Sequence changes in a minibinder against a KEOPS complex subunit

An aspartate sits among isoleucine and leucine side chains on the helical part of this binding site, next to an exposed β-strand. The target is a KEOPS complex subunit from an unclassified Candidatus Bathyarchaeota archaeon, and the binder is a 94-residue minibinder. All structures and changes in binding described here come from computation, not experiment.

Target sequence: MEMEAEILLKYANRREAEAVARAVSPDNVKVPCGLSVETKASGSKVFTTISYSGERVGTFISTIDDLLSCISVAERTFSAIKRSI

Starting binder sequence: NKELEEIVKELLNLLLKIAKFLLERGGSTSPSIDEEGHIEFEPDVEISIRIRKFRSRYESEEEKEERKRLLNALRELYRENIEEVKEEVEKEKQ

In the starting model, the binder's first helix lies along the target's helical face, where binder Lys17 pairs with that aspartate, Asp65. The binder's third strand runs beside the target's N-terminal strand. Each step alters the best binder so far, called the incumbent.

1. Serine 56, a loop residue with no stable target contact, is changed to glutamate. This variant is predicted to be no different from the incumbent in binding. The glutamate also finds no lasting partner, and the change is not kept.

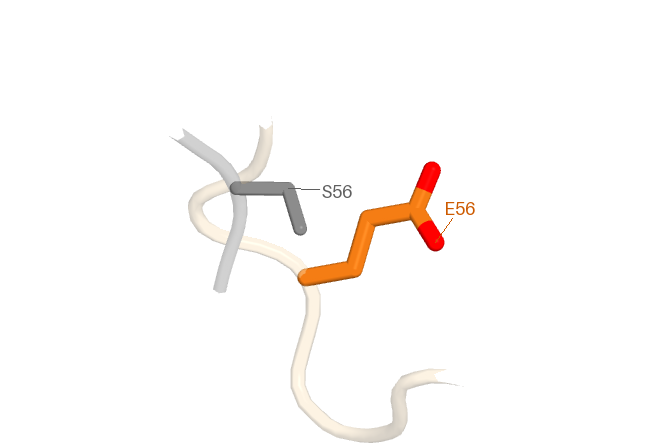
Serine 56 to glutamate, with the old side chain gray and the new one orange; target residues, blue in the close-ups, are here too distant to draw. Each close-up shows one of several predicted models, with close polar atoms joined by dashes; a bond that most other predictions lack is treated as absent in the text.

2. Glutamate 10 is changed to leucine, isoleucine 18 to tyrosine and arginine 52 to histidine. On the binder's helix, Glu10 hydrogen-bonds to the backbone of target Gly58 and Ile18 grazes target Leu68; on its strand, Arg52 forms a salt bridge with target Glu4. Carrying these changes, the binder is expected to attach far less firmly. Leu10 and Tyr18 rest against target Ile61 and Leu68, while His52 makes a backbone hydrogen bond with target Met1. The lost salt bridge may contribute, but no change is isolated, and none is kept.

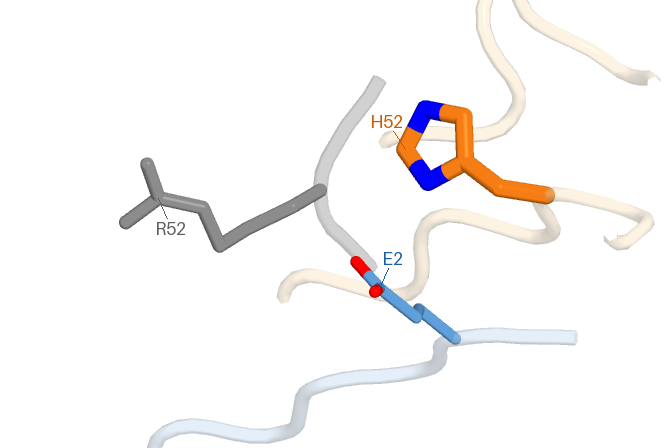
Arginine 52 to histidine, with target Glu2.

3. Phenylalanine 21 is changed to tyrosine, glutamate 46 to proline and isoleucine 49 to histidine. Helix residue Phe21 nestles against target Leu9, Leu68 and Ile71, loop residue Glu46 brushes target Leu8 and Lys10, and strand residue Ile49 grazes target Ala5. In the prediction, this binder should bind less avidly than the incumbent. Tyr21 retains target Ile71 but trades the leucines for a hydrogen bond to target Glu75. Pro46 bonds to the backbone of target Lys10, His49 makes only light contact, and binder Ile51 leaves target Met3. Polar groups may suit this hydrophobic patch poorly. The incumbent stays.

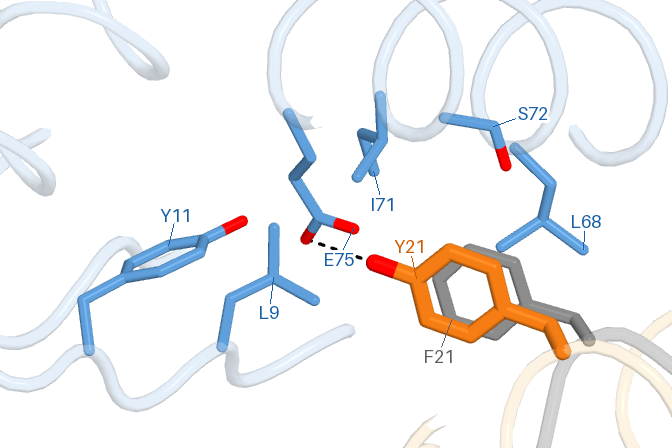
Phenylalanine 21 to tyrosine, with target Leu9, Leu68, Ile71 and Glu75.

4. Isoleucine 7 is changed to valine, leucine 14 to tyrosine and phenylalanine 54 to tyrosine. On the helix, Ile7 contacts target Val57 and Leu14 contacts target Ile61 and Ile64; strand residue Phe54 has no stable partner. Where these changes are made, predicted affinity falls sharply. No reliable bound arrangement emerges, so contacts cannot explain the loss, although crowding by the larger Tyr14 is plausible. The set is discarded.

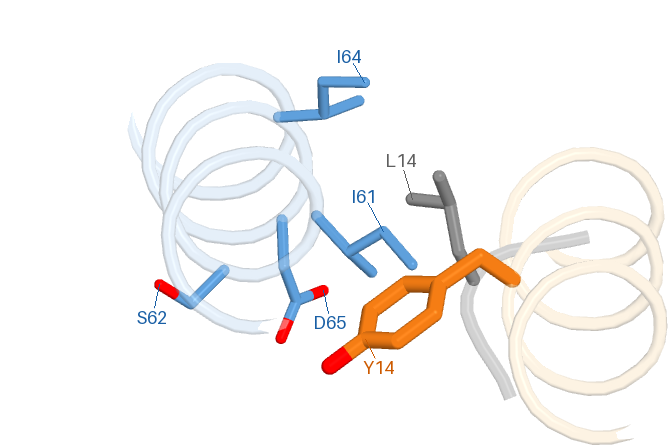
Leucine 14 to tyrosine, with target Ile61, Ser62, Ile64 and Asp65.

5. Glutamate 10 is changed to asparagine, isoleucine 49 to histidine and arginine 50 to histidine. The first two touch target Gly58 and Ala5, and strand residue Arg50 forms a salt bridge with target Glu6. Relative to the incumbent, the variant is predicted to bind far worse. The binder shifts, placing Asn10 on target Ile61, His49 on target Ile7 and Leu9, and His50 on target Glu6. Binder Phe21 and Ile51 lose target Leu68 and Met3, respectively, which suggests disturbed hydrophobic packing. The changes are dropped.

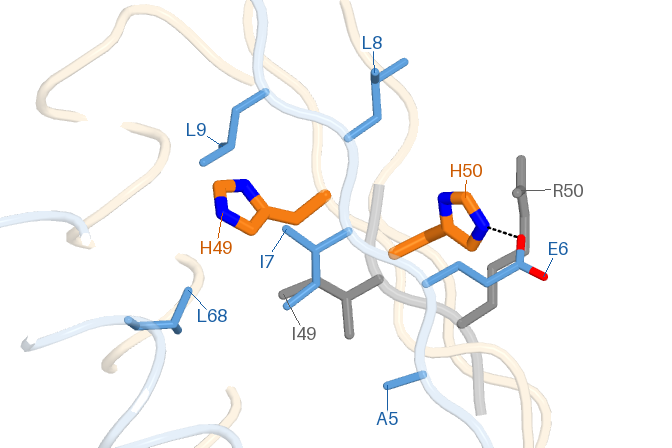
Arginine 50 and isoleucine 49 to histidine, with target Ala5 through Leu9 and Leu68.

6. Arginine 25, a helix residue salt-bridged to target Glu75, is changed to valine. In the model, this mutant looks like a setback. The short, neutral valine hardly reaches Glu75, so the missing charge pair is the likely cause. Arg25 stays.

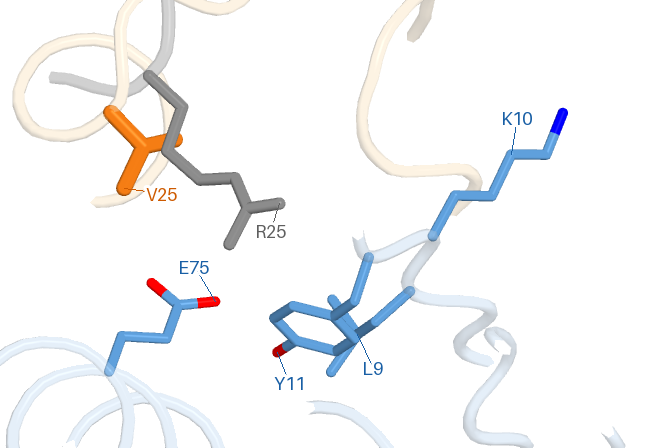
Arginine 25 to valine, with target Leu9, Lys10, Tyr11 and Glu75.

7. Valine 45 is changed to proline, serine 48 to arginine and arginine 50 to valine. Loop residue Val45 has no stable contact; on the strand, Ser48 grazes target Glu6 and Arg50 pairs with it. This variant is predicted to be a stronger binder than the incumbent. Backbone hydrogen bonds now join binder Arg48, Val50 and Phe54 to target Leu8, Glu6 and Glu2, respectively, although binder Ile51 leaves target Met3. Valine favors β-structure, and Pro45, which has no stable contact, may stiffen the loop. Better strand pairing is a plausible joint effect, and all three changes are carried forward.

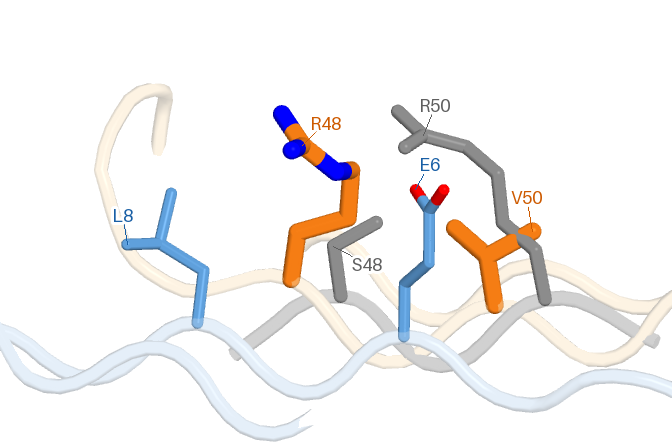
Arginine 50 to valine and serine 48 to arginine, with target Glu6 and Leu8.

8. Glutamate 46 is changed to aspartate, isoleucine 47 to alanine and arginine 48 to glutamate. In the new incumbent, Glu46 forms salt bridges with target Lys10 and Lys45, Ile47 brushes target Leu8 through Lys10, and Arg48 bonds to the backbone of target Leu8. Carrying these changes, the binder is expected to attach less firmly. Glu48 preserves the backbone bond and Ala47 makes light contact, but Asp46 holds only the backbone of target Lys10. The lost bridges, or a new acid near target Glu6, could be responsible. The set is not kept.

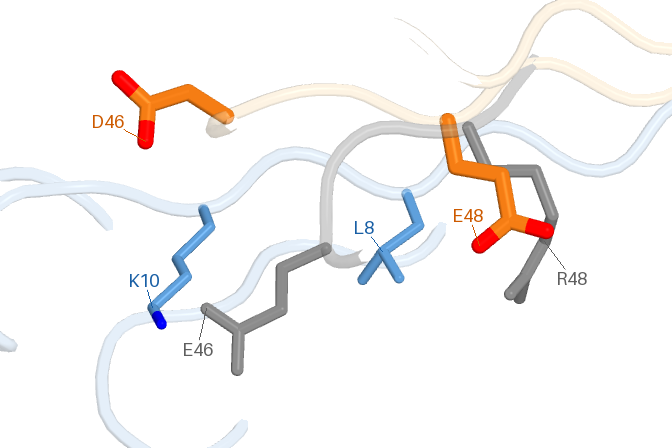
Glutamate 46 to aspartate and arginine 48 to glutamate, with target Leu8 and Lys10.

9. Glutamate 46, the partner of target Lys10 and Lys45, is changed to phenylalanine. By prediction, this binder should bind about as avidly as the incumbent. It shifts so that Phe46 meets target Leu8, while binder Asp44, Pro45 and Ile47 settle on target Lys10, Leu9 and Ile7. This loop packing may offset the loss of the salt bridges and of the backbone bonds from binder Arg48 and Val50. Glu46 is retained.

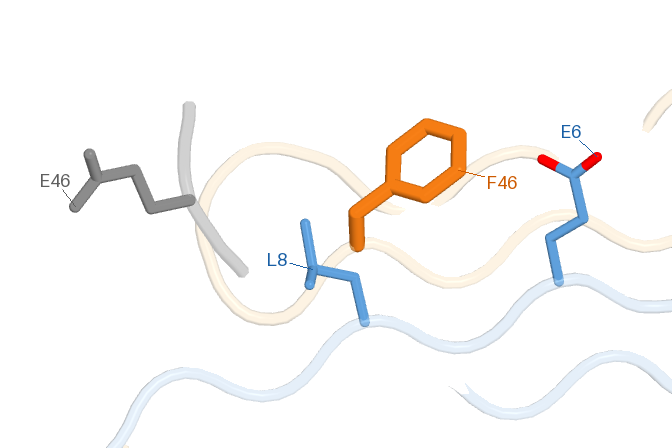
Glutamate 46 to phenylalanine, with target Glu6 and Leu8.

10. Phenylalanine 21 is changed to isoleucine, arginine 52 to isoleucine and phenylalanine 54 to lysine. Phe21 contacts target Leu9, Leu68 and Ile71, Arg52 bridges to target Glu4 and Glu6, and Phe54 lies on target Glu2 and Glu4. Where these changes are made, computed affinity slips. The backbone bonds survive and Lys54 pairs with target Glu4, but Ile52 forms no salt bridge and Ile21 reaches only target Leu68. Either loss could matter, and the incumbent stays.

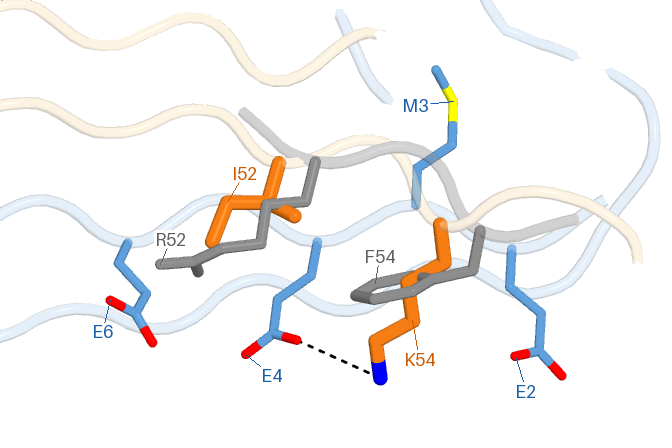
Phenylalanine 54 to lysine and arginine 52 to isoleucine, with target Glu2, Met3, Glu4 and Glu6.

11. Phenylalanine 21, which spans target Leu9, Leu68 and Ile71, is changed to isoleucine alone. Relative to the incumbent, the variant is predicted to bind worse. Ile21 again keeps only Leu68, and binder Glu46 loses its bridge to target Lys10. New contacts elsewhere, including a hydrogen bond from binder Lys17 to target Ser69, do not compensate. Isoleucine probably lacks the reach to join the target's helix and strand, and Phe21 stays.

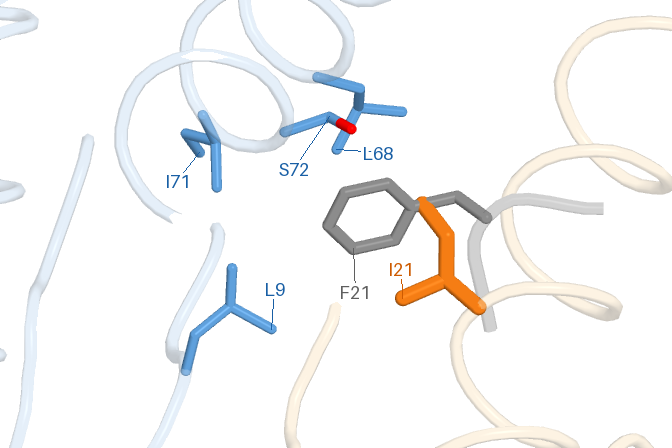
Phenylalanine 21 to isoleucine, with target Leu9, Leu68, Ile71 and Ser72.

12. Glutamate 46, bridged to target Lys10 and Lys45, is changed to aspartate alone. The modelled result looks like a tie. The shorter acid keeps both bridges, suggesting that the loss in step 8 depends on the accompanying changes. The incumbent is unchanged.

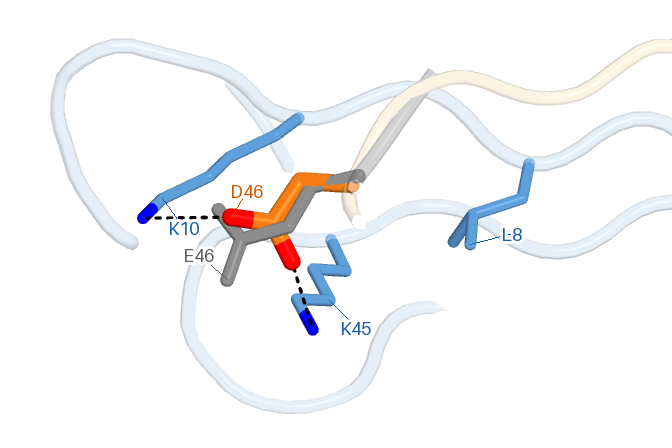
Glutamate 46 to aspartate, with target Leu8, Lys10 and Lys45.

13. Lysine 53, a strand residue that only skims target Glu2 and Met3, is changed to leucine. This variant is predicted to be a stronger binder than the incumbent. Leu53 rests against Met3, probably giving that nonpolar side chain a better partner than a charged lysine. Elsewhere, binder Arg25 gains a hydrogen bond to the backbone of target Lys10, and binder Phe54 leaves target Glu4. Leu53 is carried forward.

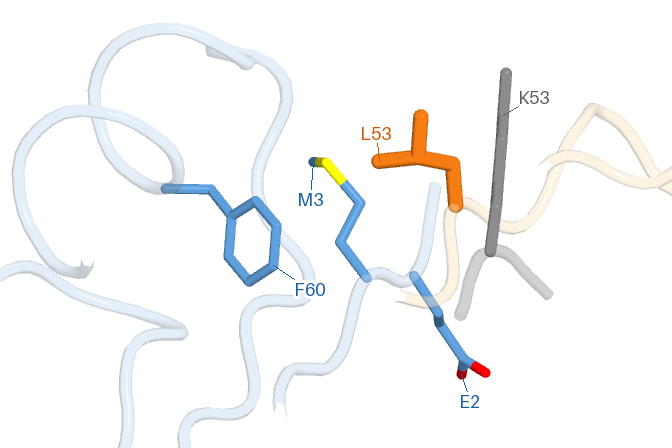
Lysine 53 to leucine, with target Glu2, Met3 and Phe60.

14. Glutamate 46, still paired with target Lys10 and Lys45, is changed to glutamine. Carrying this change, the binder is expected to attach less firmly. Gln46 makes a backbone bond with Lys10 but neither salt bridge. Since the two side chains are similar in size, charge is the likely difference. Glu46 stays.

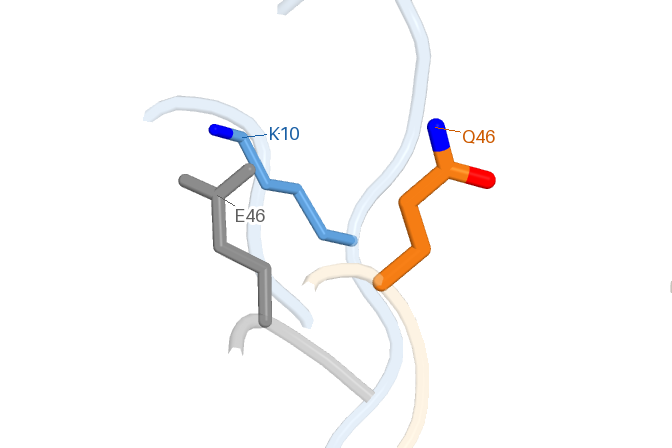
Glutamate 46 to glutamine, with target Lys10.

15. Glutamate 10, which now only brushes target Gly58 and Ile61, is changed to arginine. In the prediction, this binder should bind about as avidly as the incumbent. Arg10 touches the same residues just as lightly, which probably explains why reversing the charge matters little. The change is not kept.

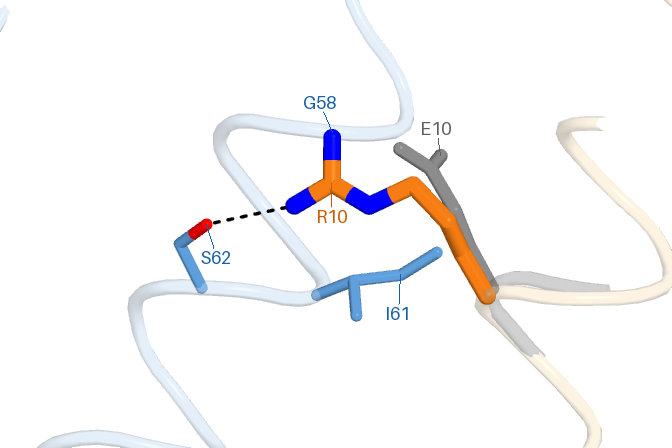
Glutamate 10 to arginine, with target Gly58, Ile61 and Ser62.

16. Glutamate 10 is changed to arginine, glutamate 46 to glutamine and serine 56 to glutamate. Glu10 skims target Gly58 and Ile61, Glu46 bridges to target Lys10 and Lys45, and Ser56 has no stable partner. Where these changes are made, predicted affinity slips. Arg10 remains peripheral, Glu56 just reaches target Glu2, and Gln46 again lacks the bridges. The single changes in steps 1, 14 and 15 point to glutamine as the cause. The set is discarded.

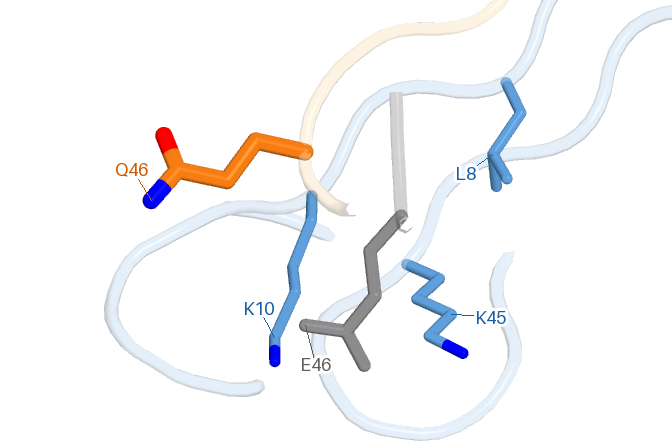
Glutamate 46 to glutamine, with target Leu8, Lys10 and Lys45.

The best design is the incumbent from step 13, combining valine 45 to proline, serine 48 to arginine, arginine 50 to valine and lysine 53 to leucine. It is predicted to bind far better than the starting design, and its interface is modelled with confidence.

Final binder sequence: NKELEEIVKELLNLLLKIAKFLLERGGSTSPSIDEEGHIEFEPDPEIRIVIRLFRSRYESEEEKEERKRLLNALRELYRENIEEVKEEVEKEKQ

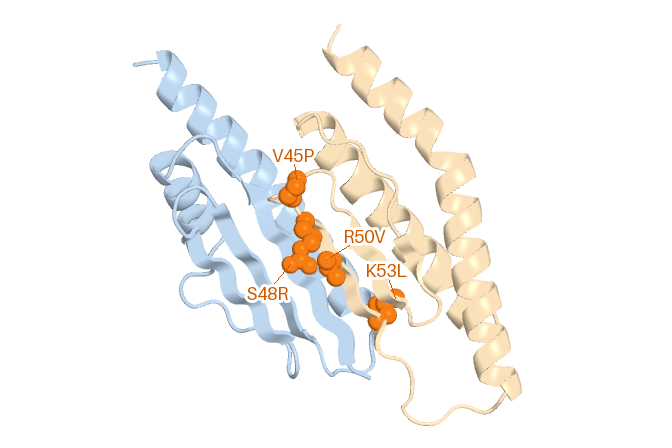
The final complex, with the target pale blue, the binder pale orange and side chains that differ from the start as orange spheres.

The predictions favor a binder that holds both the helical face and the exposed strand of this target. On the binder's helix, nonpolar Ile7, Leu11 and Leu14 cover target Val57, Ile61 and Ile64, and position 21 is best served by phenylalanine, spanning target Leu9, Leu68 and Ile71. Basic side chains at binder positions 17 and 25 pair with target Asp65 and Glu75.

On the binder's strand, the predictions favor backbone pairing through positions 48, 50, 52 and 54, alternating with hydrophobic side chains at 49, 51 and 53 that meet target Ile7, Phe60, Ile64 and Met3. Binder arginines at 48 and 52 complement target Glu6 and Glu4, and either acid at binder position 46 can engage target Lys10 and Lys45. Binder positions 10 and 56 tolerate the charge changes tried. The predictions disfavor shrinking Phe21, removing the charge of Arg25, and neutralizing Glu46 without compensating packing. Tyrosine at binder position 14 or 21 and histidine at 49 also warrant caution, although each is tested only alongside other changes.